How does a small helical protein hold on to a surface where aromatic rings lie among charged side chains, many of them on loops? That was the problem posed by this site on a phosphoribosyltransferase domain-containing protein from Thermococci, since covering nonpolar surface can also strip water from the charges beside it. All structures and outcomes here were computed predictions, and none was verified by measurement.

Target sequence: MKAFPAYLASWEDIEEWAKTGAWKVLESGWMPDVIVGLARGGWIAARLYCDYLGVKDLVSVKVEHWGITATPDGRARLKYGTQYDFEGKKVLIVDDITDTGESMSLAYEYMKSRNPAEIKTATLLNIKGSKFIPDYYAKDIDWVWVVFPWNFVEDMINLTSNLFEEKEKLTIEEIVSLFKELHGIEVPKEKLEEALRIAEKRNIFKFENGFWMKV

Starting minibinder, 66 residues: QEEDQIIESKLLMAVIYALKKEAEKGDEQAKEYLAIFETYKNNPDSEELQRKARKAYFAARRHLAQ

Predicted complex (target, then binder):
């Protein structure tokens, strides 16, 4: 696996980014009637936007990620919808980050089909070059693999699995060193070990004679 | 089977990032994979291009591994 940048986002980062984005909504003079959180990654961001904006109506939809996982039918691209009545409502669609912009584009088109009065979009972060730029977000960033705190275990499993494409087995110290070398992140050994032990219980990795390896 | 596998967005973007770095060094195969992803991106509703992109993803991972 070749090197690419990653960033370990803290809960403090999440709080700051949500506060920044929500203040942009407050300062704009526009307010939603309902917030739509995109599953799964948008749930926490959406809940935080609700808190700052005083919005009581929160619903969730799940879009299929486009293309490589999508069905050819545009209506089937939405994994889960909602029966909430959006007609005449001001809607804010919230996700965690726009990287390709495809998820937000799909959600936007779905929401148009529900005849709202107005649709706006928000995230915590926007990746420069996204096809869909949200109306509100904390900042633009260059592409980086953001390890959100609610996704830490999943991301540790994925990044470790990438190492096993080239290495048969690794000590935990070697994994920590490779994450720093390849991804520029310093993962505390104890937190990484917790994630790897979960992966072991899930039969994804195993630990033998001081080495981690894939099952 | 590869052409039917679900691929997570972050993994796809990591592969694209790595391919761009290799293409900057003159890797012509990396440029070819990037072109496949770009064509798919411009026509995301095409089942044919989706299948091509999924196959290209796994081939690119093998290429990047050496």
């Amino acid at each position: 696996m070749k090197a690419f940048p990653a960033y370990l986002a803290s809960w403090e980062d999440i709080e700051e980014w949500a506060k920044t984005g929500a203040w942009k909504v407050l300062e704009s003079g526009w307010m939603p009637d309902v917030i739509v959180g995109l599953a799964r990654g948008g749930w926490i961001a959406a809940r935080l936007y609700c808190d700052y904006l005083g919005v009581k109506d929160l619903v969730s939809v799940k879009v299929e990620h486009w293309g490589i996982t999508a069905t050819p039918d545009g209506r089937a691209r939405l994994k889960y919808g909602t029966q909430y009545d959006f007609e005449g409502k001001k809607v804010l669609i919230v996700d965690d980050i726009t990287d390709t912009g495809e998820s937000m584009s799909l959600a936007y088109e779905y929401m148009k089909s529900r005849n709202p009065a107005e649709i706006k979009t928000a995230t915590l972060l926007n990746i420069k070059g996204s096809k869909f730029i949200p109306d509100y977000y904390a900042k633009d960033i260059d592409w980086v693999w953001v390890v959100f705190p609610w996704n830490f275990v999943e991301d540790m499993i994925n990044l470790t699995s990438n190492l096993f494409e080239e290495k048969e087995k690794l000590t935990i110290e070697e994994i920590v060193s490779l994450f720093k070398e390849l991804h520029g992140i310093e993962v505390p050994k104890e937190k990484l070990e917790e994630a790897l032990r979960i992966a072991e219980k899930r039969n994804i990795f195993k630990f033998e004679n001081g080495f981690w390896m894939k099952v | 089977q590869e052409e039917d596998q679900i691929i997570e967005s972050k993994l796809l973007m990591a592969v694209i990032y790595a391919l761009k770095k290799e293409a900057e060094k003159g890797d012509e195969q990396a440029k070819e994979y990037l072109a496949i992803f770009e064509t798919y991106k411009n026509n995301p509703d095409s089942e044919e291009l989706q299948r091509k992109a999924r196959k290209a993803y796994f081939a690119a991972r093998r290429h990047l591994a050496q």

Each binder mutant was compared with the parent sequence, meaning the best design up to that point. Residues belong to the binder unless labelled as the target's.

The first mutant was M13T/D45E. M13, in helix 1, rested against target W143, while loop residue D45 formed a salt bridge with target R77. Predicted affinity after M13T/D45E was about unchanged, and the parent sequence was kept. T13 still met target W143 and added a hydrogen bond to target D99, but E45 found no steady partner and E8 lost its hydrogen bond to target N158. The gain from threonine's hydroxyl may have offset those losses.

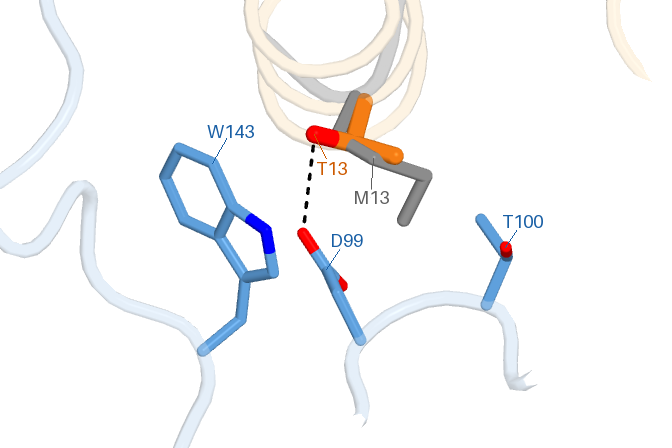
M13T beside target D99, T100 and W143, with the old side chain in gray, the new one in orange and target residues in blue. The close-ups each come from a single predicted structure, whose polar contacts are dashed; the text counts only contacts that most of the models share.

M13A/A53Y/R54W shortened the methionine next to target W143 and put two aromatics in helix 3. There, A53 and R54 had touched target I68, and R54 had hydrogen-bonded to the backbone of target G67. The modelled interface was likely worse than that of the parent sequence. The mutant could not be placed reliably, so lost contacts could not be distinguished from crowding by the new rings.

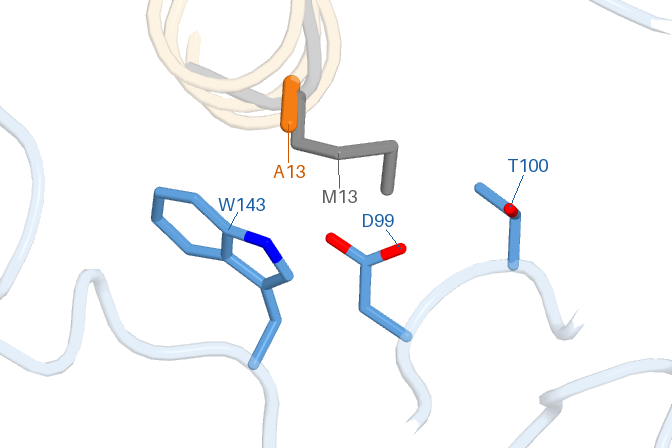
M13A with target D99, T100 and W143.

In I6T/Y17L/L64H, the outgoing I6 had contacted target T69, Y17 had lain against target F4, P5 and W143, and L64 had met target K2. After these mutations, predicted affinity was far lower. No dependable binding geometry emerged. Removing a flat ring from an aromatic and proline cluster was a plausible cause, though the other mutations could have contributed.

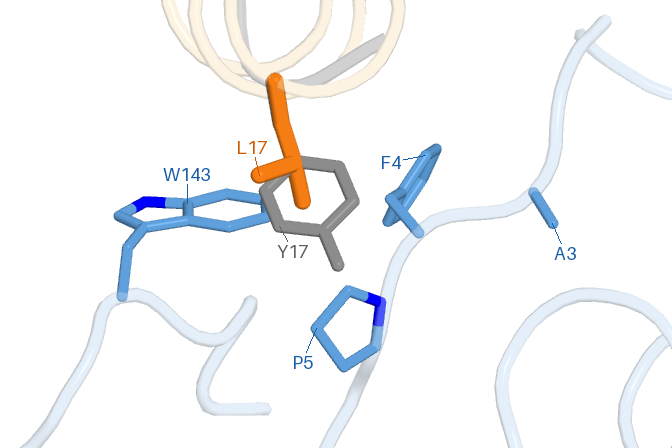
Y17L, overlaid on the parent sequence's pose, with target A3, F4, P5 and W143.

K10Y/D45I replaced two charged residues. K10 had run along target W145, hydrogen-bonded to the backbone of target V146 and paired with target D155, while D45 had paired with target R77. Computed against the parent sequence, the outcome was strongly negative for binding. The binder's position was uncertain, but neither replacement could form a salt bridge, which may have accounted for the drop.

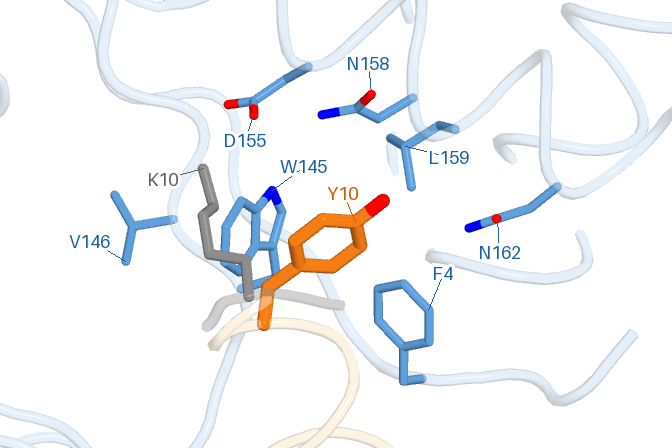
K10Y among target F4, W145, V146, D155, N158, L159 and N162.

Y17L/P44L/A65D changed the tyrosine on target F4, P5 and W143, a loop proline on target W66, and a helix 3 alanine that grazed target E166. It was likely a large setback for predicted binding. Again no trustworthy complex was obtained. Both mutants carrying Y17L had now fared badly, suggesting a need for the ring without isolating its effect.

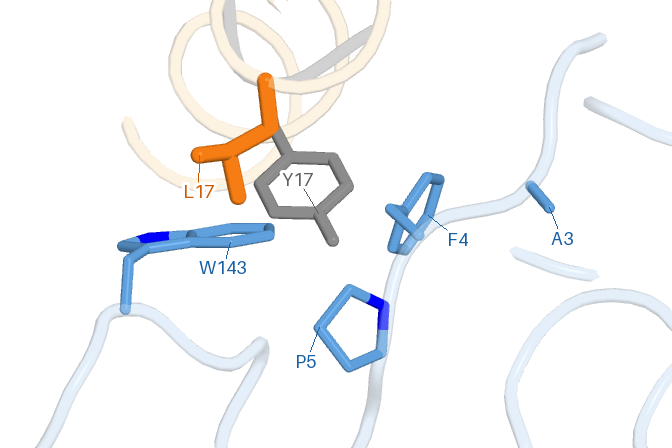
Y17L superimposed on the parent sequence's pose, near target A3, F4, P5 and W143.

A18W/K41L/Q50A altered one position in each helix. A18 had scarcely reached target K2, K41 had lain against target K131, and Q50 had touched target G67. In the predictions, the combination appeared to boost binding, and it became the parent sequence. W18 covered target K2 and F4 and hydrogen-bonded to the backbone of target A3. L41 settled on target T100 and E102, while A50 only brushed target W66.

The binder also shifted, bringing I7 onto target W66, M13 onto target D99, and E38 into a salt bridge with target K131. L12 and A53 left target I68, and E8 lost its bond to target N158. Exchanging a lysine beside a lysine for an oppositely charged pair may have helped, but no single mutation could be credited.

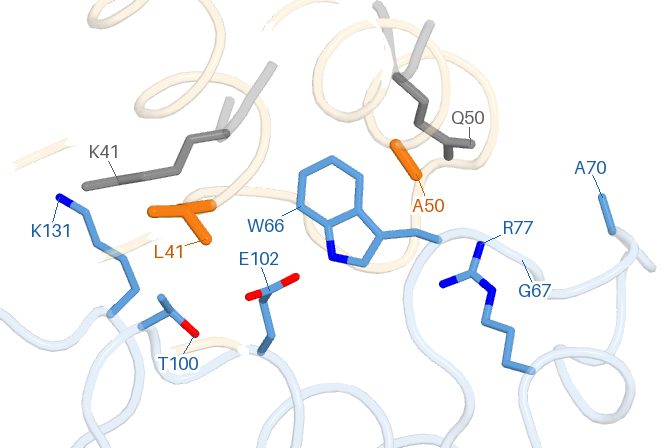
K41L and Q50A with target W66, G67, A70, R77, T100, E102 and K131.

L11D/W18L replaced the leucine lying on target W145 and the newly added tryptophan beside target K2, A3 and F4. Predicted affinity after L11D/W18L improved, and both mutations were carried forward. D11 made only glancing contact with target W145, L18 retained target K2, and the P44 backbone gained a hydrogen bond to target R77. Since both mutated positions lost packing, the contacts did not readily explain the result.

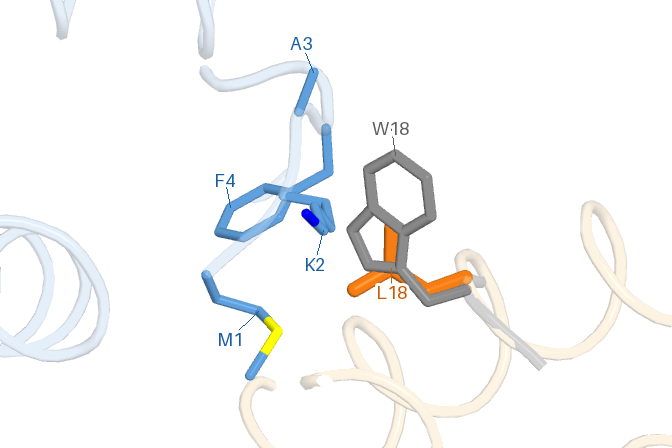
W18L beside target M1, K2, A3 and F4.

D11M/L41V made the residue at the edge of target W145 nonpolar again and shortened the leucine on target T100 and E102. The computed interface was likely poorer than the parent sequence's. M11 reached target W145 and N162, and V41 met target K131. The binder shifted, with I7 and L12 leaving target W66 for target T69 and I68, respectively, and S9 slipping off target T100. The added packing may not have repaid that rearrangement.

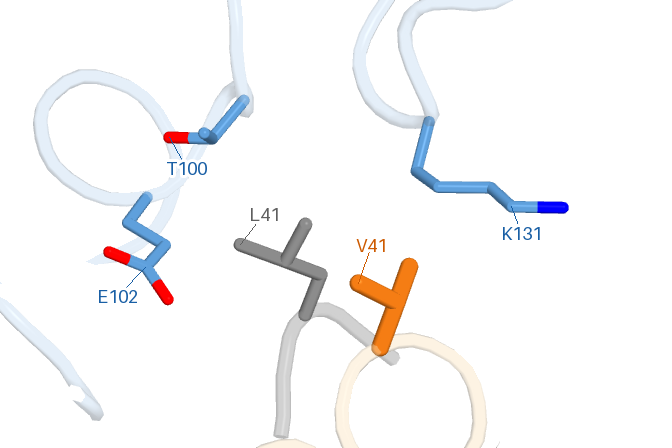
L41V with target T100, E102 and K131.

S9Y/L12N/M13L fell entirely within helix 1. S9 had hydrogen-bonded to target D99 and touched target T100, L12 had leaned on target W66, and M13 had spanned target D99, T100 and W143. After these mutations, expected affinity was much lower. The new contacts could not be assigned with confidence. A bulky ring in serine's place, a polar amide beside tryptophan or a branched substitute for methionine could each have disturbed the fit.

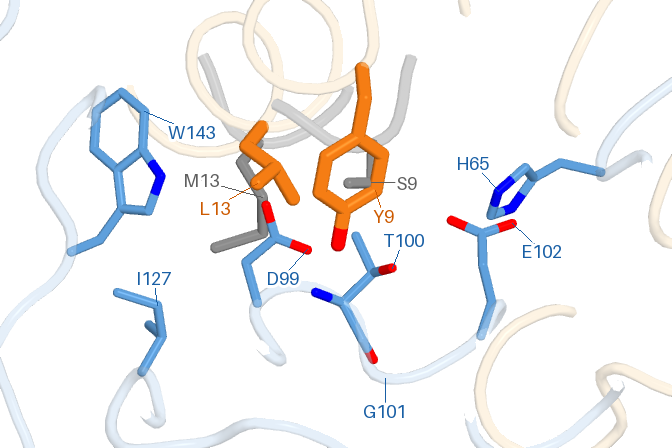
S9Y and M13L, laid onto the parent sequence's pose, with target H65, D99, T100, G101, E102, I127 and W143.

D45L/R61K changed an aspartate that now skimmed target L106 and a helix 3 arginine paired with target E165. Relative to the parent sequence, the computed outcome was positive for binding, and this mutant took its place. L45 nestled against target L106 and E109, whereas K61 had no lasting contact. I6 gained target I68 and E47 formed a salt bridge with target R75, although P44 lost its bond to target R77. Leucine probably suited this patch because it offered nonpolar surface to a leucine and removed a negative charge near a glutamate, but it was not tested alone.

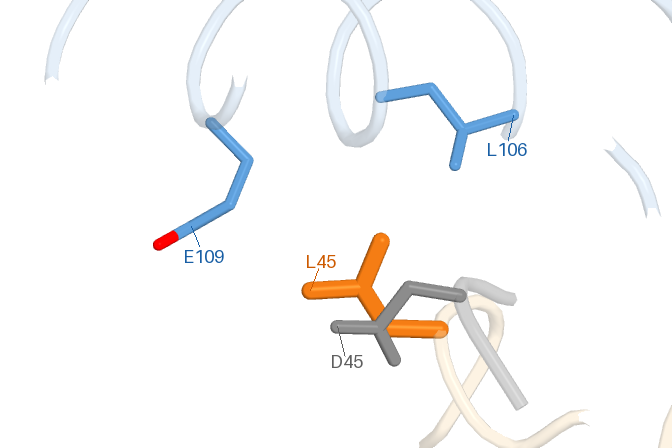
D45L next to target L106 and E109.

In K10H/P44S/R51N, K10 had engaged target W145 and D155, P44 had lightly touched target E102 and S105, and R51 had rested on target D73. The mutant was likely a setback for modelled binding. H10 stayed on target W145 without the salt bridge, S44 remained peripheral, and N51 made no steady contact. The link from E47 to target R75 also lost its salt bridge. Histidine, shorter than lysine and mostly neutral, seemed a poor partner for target D155, though losing R51 may have mattered too.

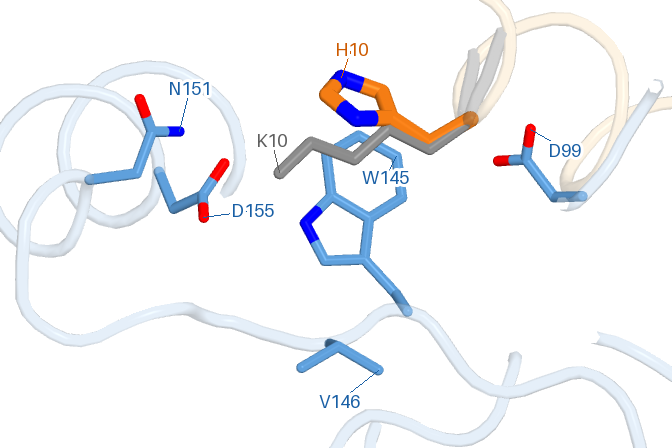
K10H with target D99, W145, V146, N151 and D155.

E3D/L41H altered a glutamate just within reach of target A70 and the leucine on target T100 and E102. In the calculations, it appeared to compromise binding. D3 had no stable partner, and H41 held target T100 but not E102. Packing of I6, S9 and E47 against the target was lost as well. Like lysine and valine, histidine did not bridge the two target residues, suggesting that leucine's shape fitted best.

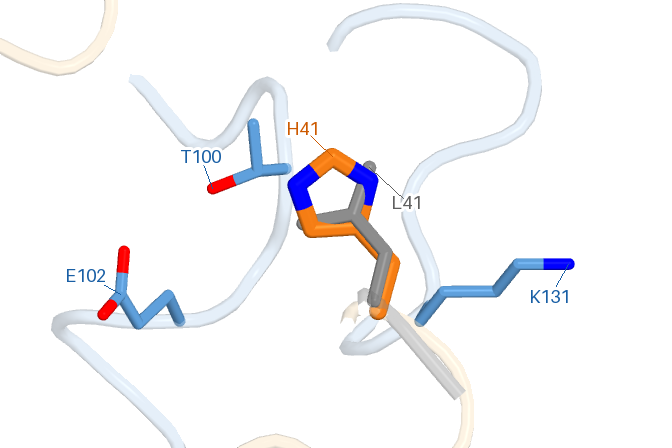
L41H near target T100, E102 and K131.

K10R/L18G/R51E replaced the lysine on target W145 and D155, the leucine on target K2 and the arginine on target D73. Predicted affinity after these mutations was reduced. R10 preserved both contacts and added a hydrogen bond to the backbone of target V146. G18 and E51 disengaged, however, while E47 left target R75 and I6 left target I68. Glycine's weak helix propensity, or repulsion between E51 and target D73, seemed likelier causes than the arginine.

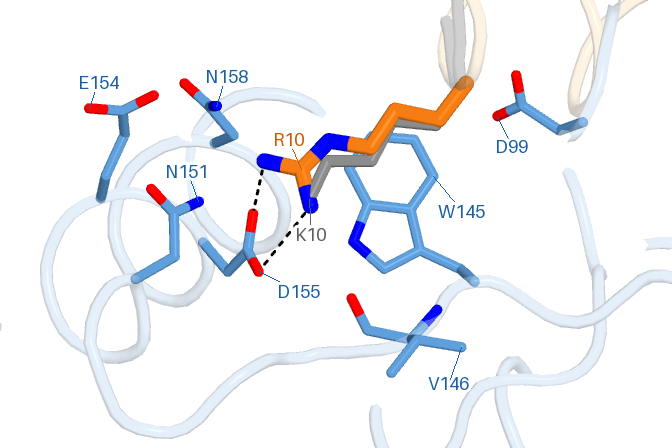
K10R among target D99, W145, V146, N151, E154, D155 and N158.

D4F/M13I changed a loop aspartate that grazed target I68 and the methionine across target D99, T100 and W143. The predicted interface was likely far worse than that of the parent sequence. F4 found no consistent partner. I13 kept methionine's neighbours, yet A14 lost target F4 and I6 lost target I68. Helix 1 may have been nudged, but the contacts did not account for so large a drop, particularly as similarly branched threonine had been tolerated in the starting design.

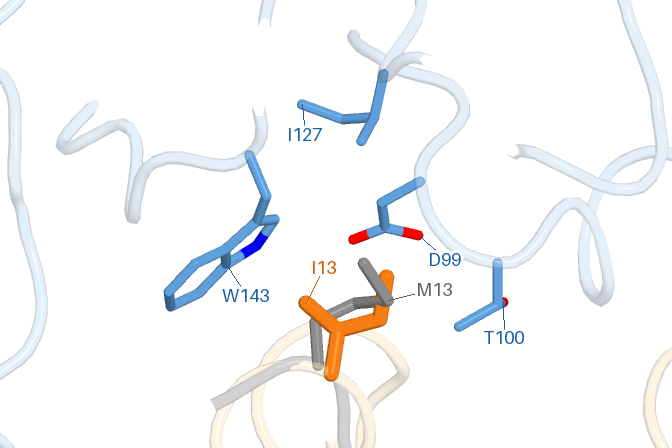
M13I with target D99, T100, I127 and W143.

I6D/M13R put charges in place of the isoleucine on target I68 and the methionine on target D99, T100 and W143. After I6D/M13R, modelled affinity was far lower. D6 merely brushed target K79. R13 formed a salt bridge with target D99 and touched target I127 and W143, but S9 lost target D99 and T100, and A14 lost target F4. Arginine may have won its ion pair at its neighbours' expense, with the loss of I6 packing a possible further cost.

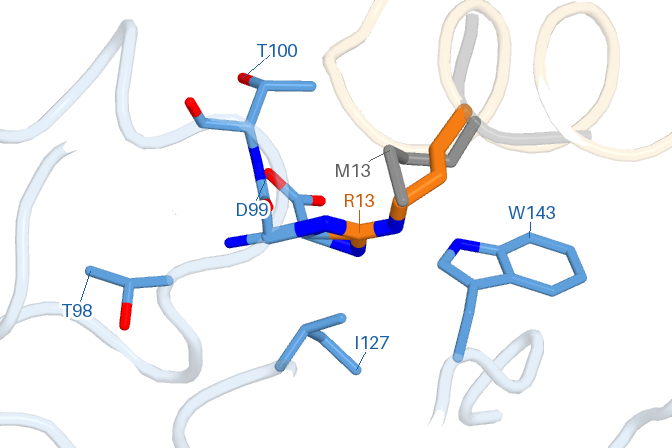
M13R beside target T98, D99, T100, I127 and W143.

The best design overall was the D45L/R61K mutant, whose predicted binding was far better than the start's and whose interface was modelled with confidence. Relative to the start, it carried L11D/A18L/K41L/D45L/Q50A/R61K.

Final sequence: QEEDQIIESKDLMAVIYLLKKEAEKGDEQAKEYLAIFETYLNNPLSEELARKARKAYFAAKRHLAQ

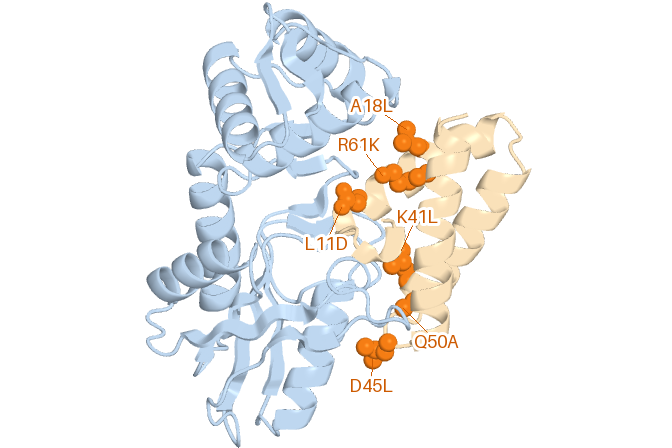
The final complex, with the target in pale blue, the binder in pale orange and side chains that differ from the start as orange spheres.

Because every mutant combined mutations, the preferences at single positions remained inferences. In helix 1, the predictions favored a small hydrogen-bond donor at position 9 for target D99 and a long cation at 10 for target W145 and D155. They also favored flexible methionine at 13, with small A14 and aromatic Y17 against target F4 and W143. Leucine sufficed at 18, and position 11 did not need to be hydrophobic.

Elsewhere, the predictions favored leucine at 41 across target T100 and E102, and leucine at 45 against target L106 and E109. The best design surrounded target W66 with I7, L12, Y40, A53, R54 and Y57, set I6 on target I68, and paired E38 and E47 with target K131 and R75, respectively. The changes to avoid were those found in the poorer mutants: removing the charge at 10 or the ring at 17, replacing L41 or R51, and putting alanine, leucine, isoleucine or arginine at 13.